Student: The target is a type II toxin-antitoxin system HicA family toxin from Enterococcus.

Target sequence: MVKNDKLYDKIKRSPNNTSFIDLKKLLEYYGFIVKNRTGGSHYTVTHPKIDFPIKPLAKHSPVKRPYVKDFLNWIDEVKED

Starting antibody Fv, each chain numbered sequentially: VH: EVKLEESGGGLVQPGGSMKLSCAASGFKFSYHEMDWVRQSPEKGLEWVAEINTEAFDYAIHYAESVKGRFTVSRDDSKSSVYLQMNSLRAEDTGIYYCSGHAFKYWGQGTLVTVSA VL: QVVLTQSPGIMSASPGEKVTITCSASSSVDYMYWFQQKPGTSPKLWIYSTSNLMSGVPARFRGSGSGTSYSLTISRMEAEDAATYYCQQLHIFPLTFGGGTKLEIK

A model of the two together, with the target as the first chain:
């Protein structure tokens, strides 16, 4: 979808300014499951189709840059598939 | 080929103890949370416990019915997950499955029978 | 905890018949997961995140729903679809399954 390609490009160009909500939207578009099973401040991120390591995602904006970059790399894995 | 193989089940008296093992291969074991699920004719499928990865400090969650009696653990170097079951009751009888990657992968199960 | 109530508990269907199995949650969940189990085998993840079919699942299967009301539909029953189907929520701990629906072929 063109809209989500634009969100991907936005985040990739400026990872330091990525909101939790935007990253969650992008992840879900690419089939990642983002859940808060404990009710706390951290979400779990999984993917049913790739051997993606389950990862925490803190509910904070902006998301820390290393986490954004790591998630973008995994989104790239899904996009190549 | 992904493979999960449970072992350690058998017959045990009420109040007894038993340790189940699950050996995994064919996927990156350390990437995924692992769960124990049991099944009986009376209750169907019942989630028992989950242990998460190092990234979550190996966080553990239990079903209320087993909390305080069961201990889940994992050894990433052996690609294995374990369930120590203490103070066993008749209601714990069932087939015990290990499952991984958000219930995508399942073993064939090991039977635990708690009977006087 | 979130209680999942499946309906019906058991049913029979003739080949070609449309089948609908429902799963009602005691409180809202984000998604529903469905498992197929045949006698003597382990459960298989069949439908994930409400509506996505796992690889190898026939296109006659459909998952739908939101909130507290979810369903699994088979557009045209086939003999191989006879099995027990379970719904599951992964929304919040403790994780819970429905009681199962045993689907038989007439």
């Amino acid at each position: 979808m063109v809209k989500n390609d634009k969100l991907y490009d936005k985040i990739k160009r400026s990872p330091n300014n990525t909101s939790f909500i935007d990253l969650k939207k992008l992840l879900e578009y690419y089939g990642f499951i983002v859940k808060n099973r404990t009710g706390g401040s951290h979400y779990t991120v999984t993917h049913p189709k790739i051997d993606f390591p389950i990862k925490p995602l803190a509910k904070h904006s902006p998301v820390k840059r290393p986490y954004v970059k790591d998630f973008l790399n995994w989104i790239d894995e899904v996009k190549e598939d | 080929e992904v493979k999960l193989e449970e072992s350690g089940g058998g017959l045990v008296q009420p109040g007894g103890s038993m340790k189940l093992s699950c050996a995994a291969s064919g996927f990156k074991f350390s990437y995924h949370e692992m769960d124990w699920v049991r099944q009986s004719p009376e209750k169907g499928l019942e989630w028992v416990a989950e242990i998460n990865t190092e990234a979550f400090d190996y966080a553990i969650h239990y079903a209320e019915s087993v909390k305080g009696r069961f201990t889940v653990s994992r050894d990433d170097s052996k690609s294995s997950v374990y369930l120590q079951m203490n103070s066993l009751r008749a209601e714990d009888t069932g087939i015990y499955y290990c499952s991984g990657h958000a219930f995508k992968y399942w073993g064939q199960g090991t039977l635990v029978t708690v009977s006087a | 905890q979130v209680v999942l109530t499946q309906s019906p508990g058991i049913m029979s269907a003739s080949p070609g018949e449309k089948v609908t199995i429902t799963c009602s949650a005691s409180s809202s969940v984000d998604y529903m997961y469905w498992f197929q189990q045949k006698p003597g085998t382990s459960p298989k993840l069949w439908i994930y995140s409400t509506s996505n079919l796992m690889s190898g699942v026939p296109a006659r299967f459909r998952g739908s729903g939101s909130g507290t009301s979810y369903s699994l539909t088979i557009s045209r029953m086939e003999a191989e679809d006879a099995a027990t189907y379970y719904c599951q929520q992964l929304h919040i701990f403790p994780l819970t399954f429905g009681g199962g629906t045993k689907l038989e072929i007439k």

All structures and binding effects here are computational predictions, not experimental measurements.

What does heavy Y31D/F56L with light Y31F do?

Tutor: Predicted binding is improved, making this the current lead. Heavy Asp31 keeps the backbone hydrogen bond with target Ile54 but gives up packing on target Asp51. Heavy Leu56 covers target Thr44, Ile54 and Pro56 as phenylalanine did, though no longer Lys55. Light Phe31 rests against target Glu28, which tyrosine only grazed. Target Lys35 switches its salt bridge from light Asp30 to heavy Glu33. No single substitution can take the credit.

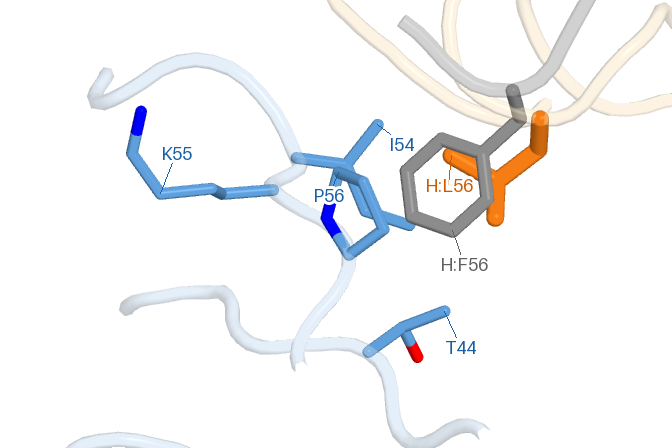
Heavy F56L, with the old side chain gray, the new orange, and target Thr44, Ile54, Lys55 and Pro56 blue. Only one of the repeated predictions is pictured each time, with dashes for its possible hydrogen bonds; the description keeps to bonds found in a majority of the models.

Student: What about light H91W?

Tutor: Computed binding goes down. The CDR-L3 histidine skims target Lys35, Asn36 and Arg37, while tryptophan skims only Arg37. Heavy Glu33 loses its salt bridges to target Lys35 and Arg37, suggesting that the larger ring disturbs its neighbours.

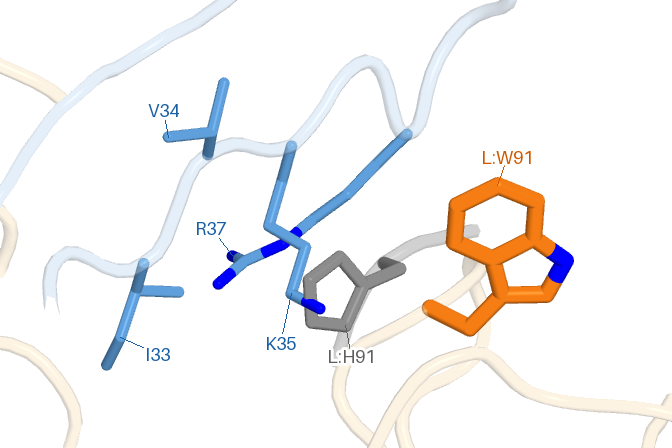
Light H91W near target Lys35 and Arg37.

Student: And light F31L?

Tutor: Predicted affinity falls sharply. Leucine loses the packing on target Glu28 and merely brushes target Lys35. That lysine trades heavy Glu33 for light Asp30 and Tyr33. A flat ring may fit against the target's helix better than a branched chain.

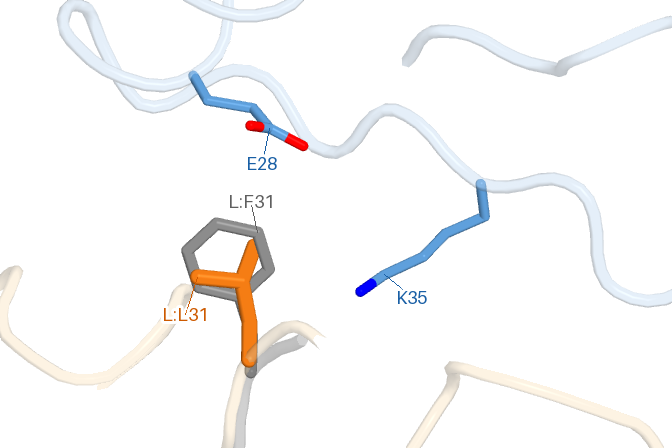
Light F31L near target Glu28 and Lys35.

Student: How does heavy N52K/L56D fare?

Tutor: It comes out far behind in the prediction, with no reliable bound arrangement. In the current lead, both CDR-H2 residues lie by target Ile54, Asn52 only marginally. Charges may be costly beside this hydrophobic side chain, though the two effects cannot be separated.

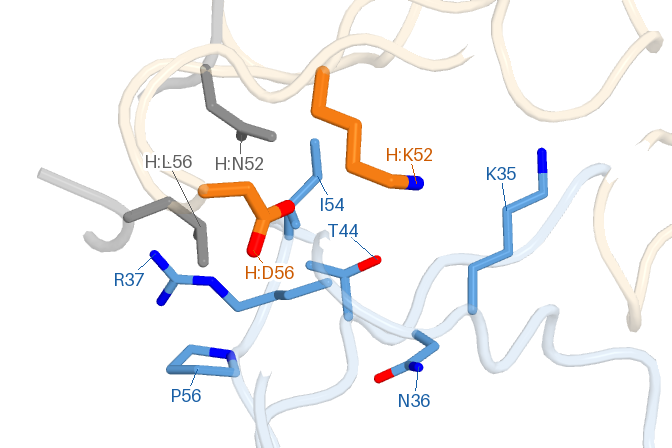
Heavy N52K/L56D near target Arg37, Thr44, Ile54 and Pro56.

Student: What happens with light Y48V, in the framework?

Tutor: Predicted binding is reduced. Tyrosine spans target Gly31, Pro48 and Lys49, whereas valine misses Gly31, so reach probably matters. The bridge from heavy Glu33 to target Lys35 also disappears.

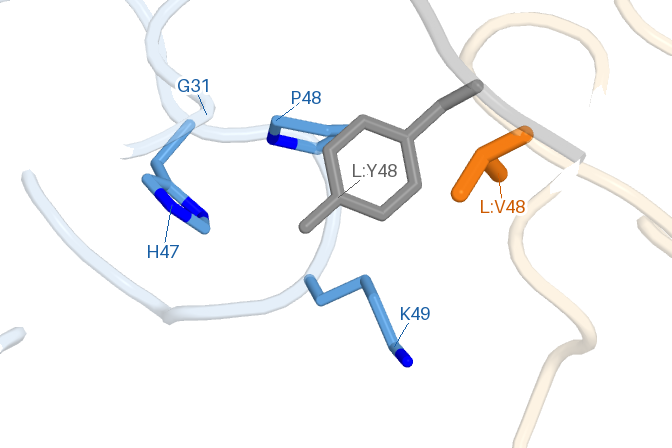
Light Y48V near target Gly31, Pro48 and Lys49.

Student: What does light F31W give?

Tutor: Computed binding drops steeply, and the antibody cannot be placed with confidence. Where phenylalanine fits against target Glu28, tryptophan's double ring may be too bulky. Being aromatic is apparently not enough.

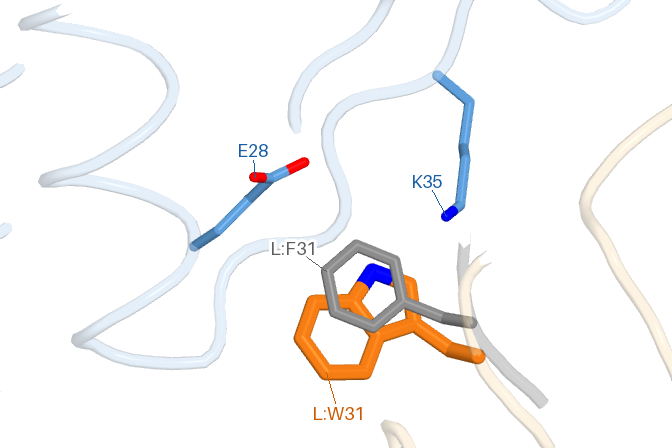
Light F31W near target Glu28 and Lys35.

Student: And light L95A, in CDR-L3?

Tutor: Predicted affinity rises greatly, and this becomes the current lead. Leucine lay against target Arg37, while alanine makes no lasting target contact. The arginine loses a salt bridge and two hydrogen bonds but now meets heavy Leu56, and heavy His61 meets target Thr38. Removing bulk may let this target loop settle more comfortably.

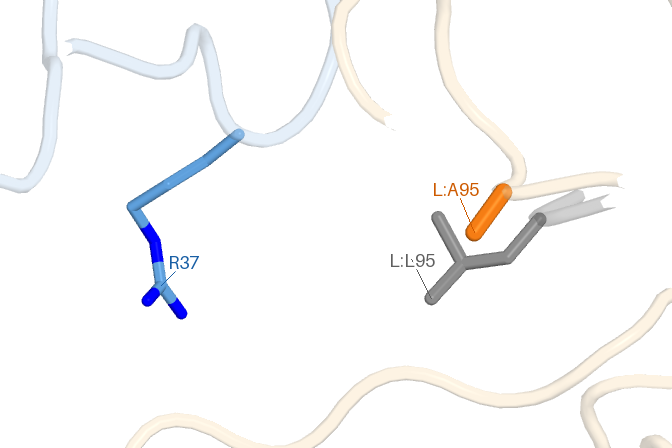
Light L95A near target Arg37.

Student: How about heavy E33Y?

Tutor: Predicted binding is much reduced. The CDR-H1 glutamate's salt bridge to target Lys35 gives way to tyrosine packing on target Thr46 and Ile54. Light Leu90 also loses contact with that lysine. The new packing seems a poor exchange for a charge partner.

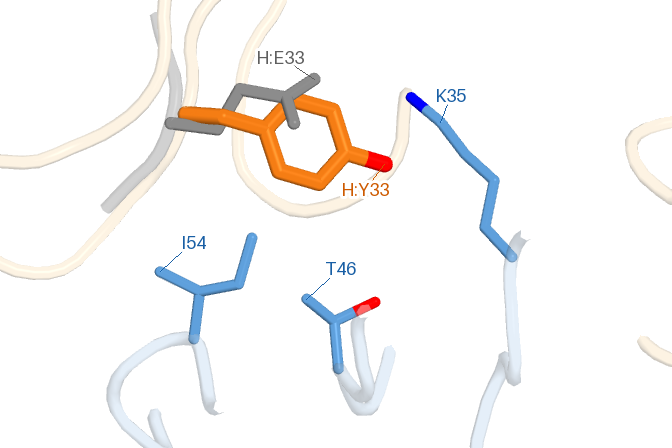
Heavy E33Y near target Lys35, Thr46 and Ile54.

Student: What comes of heavy N52W with light H91Y?

Tutor: The design falls far behind in the prediction, without a dependable pose. Heavy Asn52 only grazed target Ile54, and light His91 target Ile33, Val34 and Asn36. Sparse contact need not mean spare room, and either larger ring might crowd the interface.

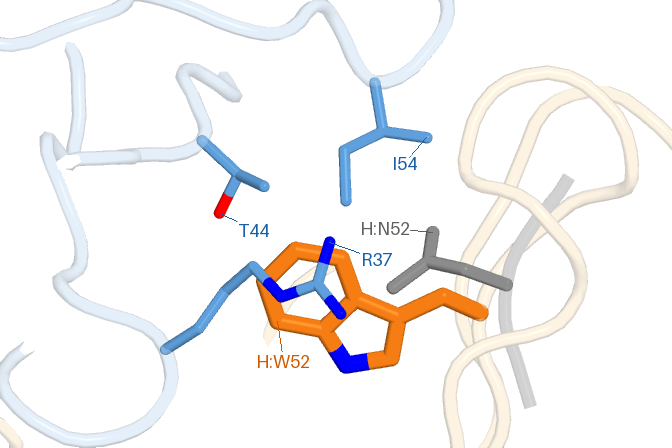
Heavy N52W near target Arg37, Thr44 and Ile54.

Student: And heavy E50S/L56G?

Tutor: Computed binding goes far down, and no convincing complex emerges. Serine removes a negative charge near target Lys35 and Arg37. Glycine removes the side chain covering target Arg37, Thr44, Ile54 and Pro56. Either loss could be responsible.

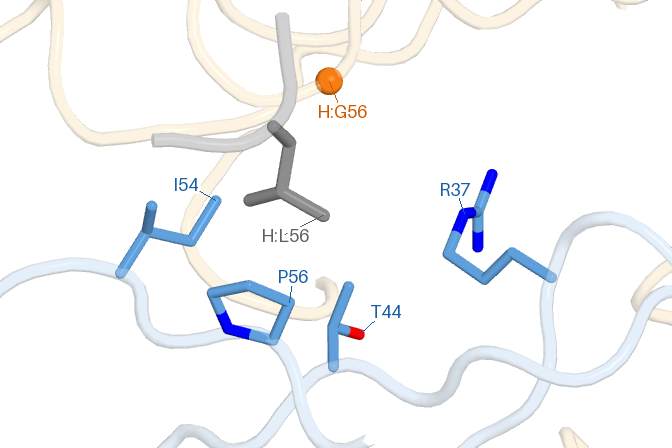
Heavy L56G near target Arg37, Thr44, Ile54 and Pro56.

Student: What does heavy A59V do?

Tutor: Predicted binding is essentially unchanged, so the current lead keeps alanine. Valine in CDR-H2 firms up a faint contact with target Arg37, but light Leu90 comes off target Lys35. The two changes may cancel.

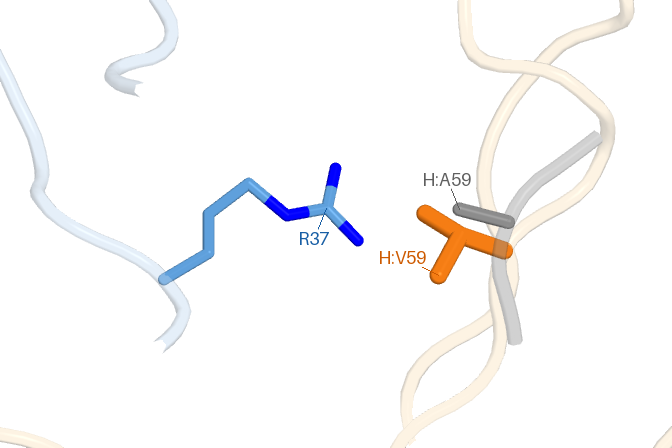
Heavy A59V near target Arg37.

Student: What about heavy A102T with light L90I?

Tutor: The pair comes out ahead in the prediction and becomes the current lead. In CDR-H3, threonine brushes target Lys35 and Thr46, where alanine reached only Thr46. Light Ile90 lies against target Lys35 just as leucine did. These similar contacts do not explain the gain.

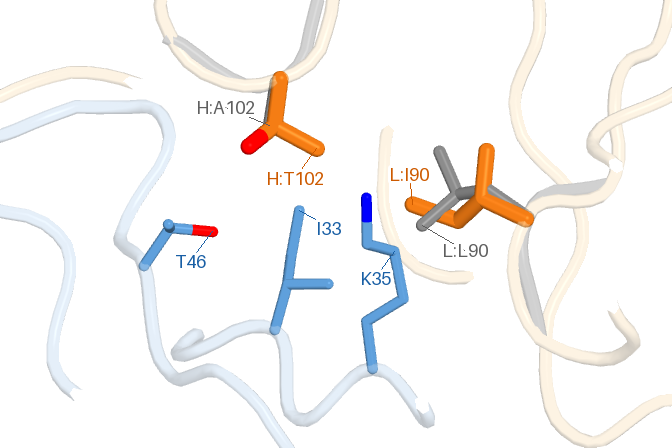
Heavy A102T and light L90I near target Ile33, Lys35 and Thr46.

Student: How does heavy Y105F with light F31I compare?

Tutor: Predicted affinity falls a long way. Without its hydroxyl, heavy Phe105 cannot hydrogen-bond to target Asp51, which also loses its salt bridge with heavy Lys104. Light Ile31 hardly reaches target Glu28, echoing the packing lost with leucine. Both substitutions may contribute.

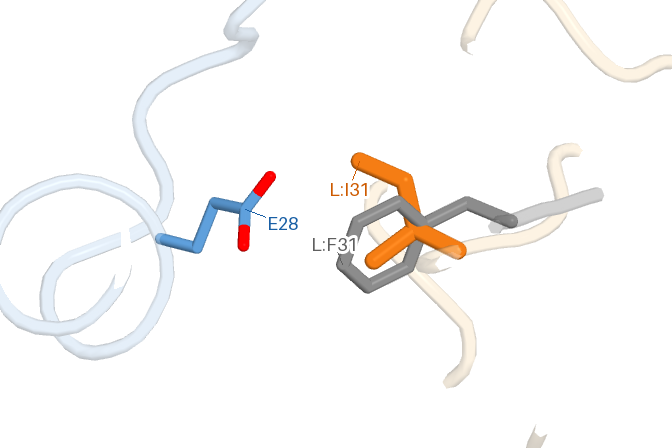
Light F31I near target Glu28.

Student: And heavy H32R/A55R?

Tutor: Computed binding goes down. Heavy Arg32 turns packing on target Asp51 into a salt bridge and hydrogen-bonds to the backbone of target Phe52. Heavy Arg55 presses on target Pro56 but brings positive charge close to target Lys55. Meanwhile heavy Glu33 loses its bridge to target Lys35, and heavy His101 its hydrogen bond to target Asp51. Repulsion and these losses may outweigh the gains.

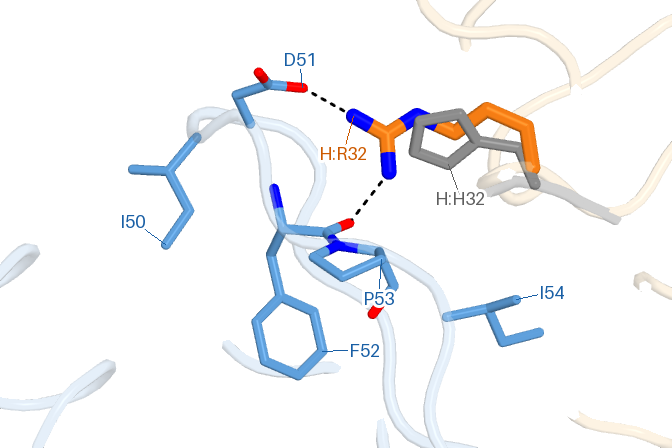
Heavy H32R near target Asp51 and Phe52.

Student: What happens with heavy L56R and light Y33F/S55P?

Tutor: Predicted binding is greatly reduced, with no trustworthy pose to inspect. Arginine puts a charge where heavy Leu56 met target Arg37 and Ile54. Light Tyr33, which lay on target Ile33, loses its hydroxyl, and proline constrains CDR-L2 near target Lys49. The cause remains unresolved.

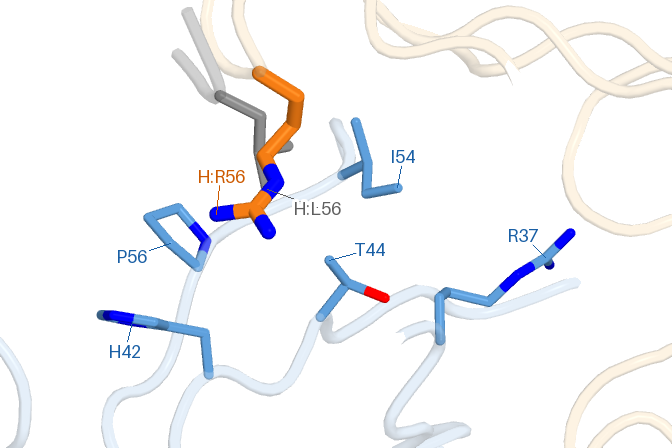
Heavy L56R near target Arg37, Thr44, Ile54 and Pro56.

Student: What of heavy D31G with light Y48L?

Tutor: It comes out behind in the prediction. Heavy Gly31 keeps the backbone hydrogen bond with target Ile54, which needs no side chain, but loses the packing on target Pro53. Light Leu48 retains target Pro48 and loses Gly31 and Lys49, again suggesting too little reach, though neither substitution is isolated.

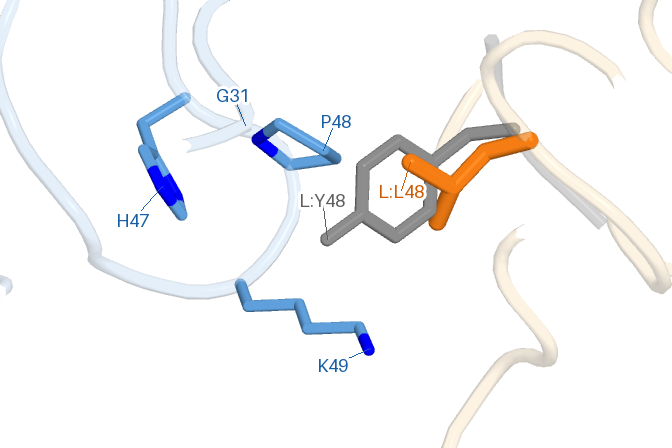
Light Y48L near target Gly31, Pro48 and Lys49.

Student: And heavy L56Y with light Y33T/Y48F?

Tutor: Predicted affinity drops heavily, and the binding geometry is uncertain. All three original residues supplied packing: heavy Leu56 around target Ile54, light Tyr33 on target Ile33, and light Tyr48 around target Pro48. Changes in size or hydroxyl groups could upset any of these fits.

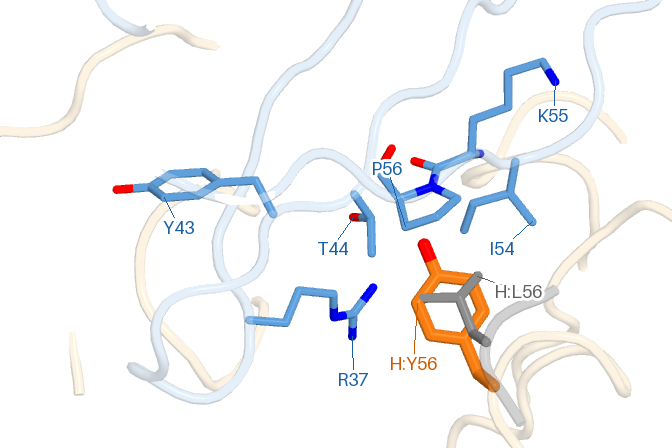
Heavy L56Y near target Arg37, Thr44, Ile54 and Pro56.

Student: What does heavy L56Q do alone?

Tutor: Computed binding goes down sharply. Glutamine only skims target Arg37, Ile54, Lys55 and Pro56 and leaves Thr44, while heavy Thr53 also comes off target Ile54. Since glutamine is near leucine in size, its polarity probably suits this largely nonpolar patch poorly.

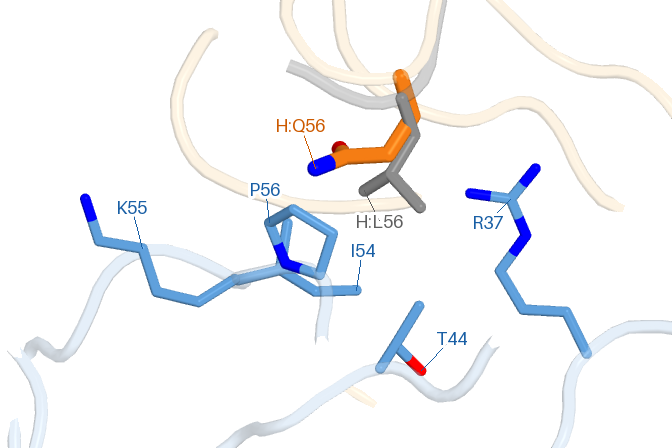
Heavy L56Q near target Arg37, Thr44, Ile54 and Pro56.

Student: Which design is best overall?

Tutor: The current lead, carrying heavy Y31D/F56L/A102T and light Y31F/L90I/L95A. Its predicted binding is far better than the starting design's, and its interface is modelled with confidence.

Final sequence: VH: EVKLEESGGGLVQPGGSMKLSCAASGFKFSDHEMDWVRQSPEKGLEWVAEINTEALDYAIHYAESVKGRFTVSRDDSKSSVYLQMNSLRAEDTGIYYCSGHTFKYWGQGTLVTVSA VL: QVVLTQSPGIMSASPGEKVTITCSASSSVDFMYWFQQKPGTSPKLWIYSTSNLMSGVPARFRGSGSGTSYSLTISRMEAEDAATYYCQQIHIFPATFGGGTKLEIK

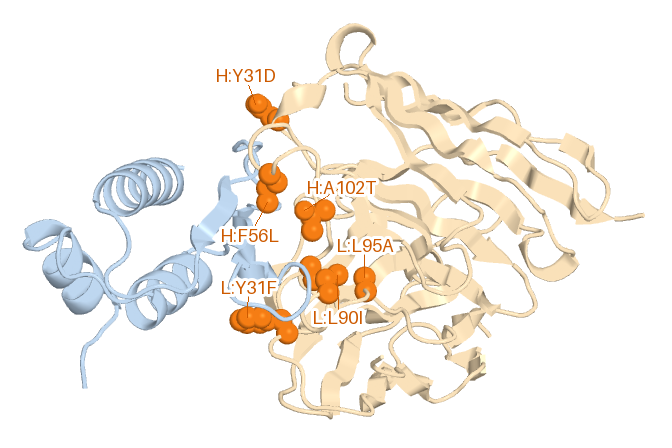
The final complex, with the target pale blue, the binder pale orange and side chains that differ from the start as orange spheres.

Student: What does this target want from a binder?

Tutor: The predictions favor acidic partners for target Lys35, supplied by heavy Glu33 and Glu50, with light Ile90 packed alongside. Target Asp51 is served by hydrogen bonds from heavy His101 and Tyr105 and by the positive charge of heavy Lys104. The backbone of heavy Asp31 pairs with that of target Ile54.

For packing, they favor hydrophobic leucine at heavy 56 over target Ile54 and Pro56, phenylalanine at light 31 against target Glu28, and tyrosine at light 48 across target Gly31, Pro48 and Lys49. At light 95, near target Arg37, small alanine is preferred to leucine.

They argue against polar replacements at heavy 56, branched or oversized residues at light 31, shorter ones at light 48, and extra bulk at light 91. New contacts that cost heavy Glu33 its salt bridge to target Lys35 also look like a poor trade.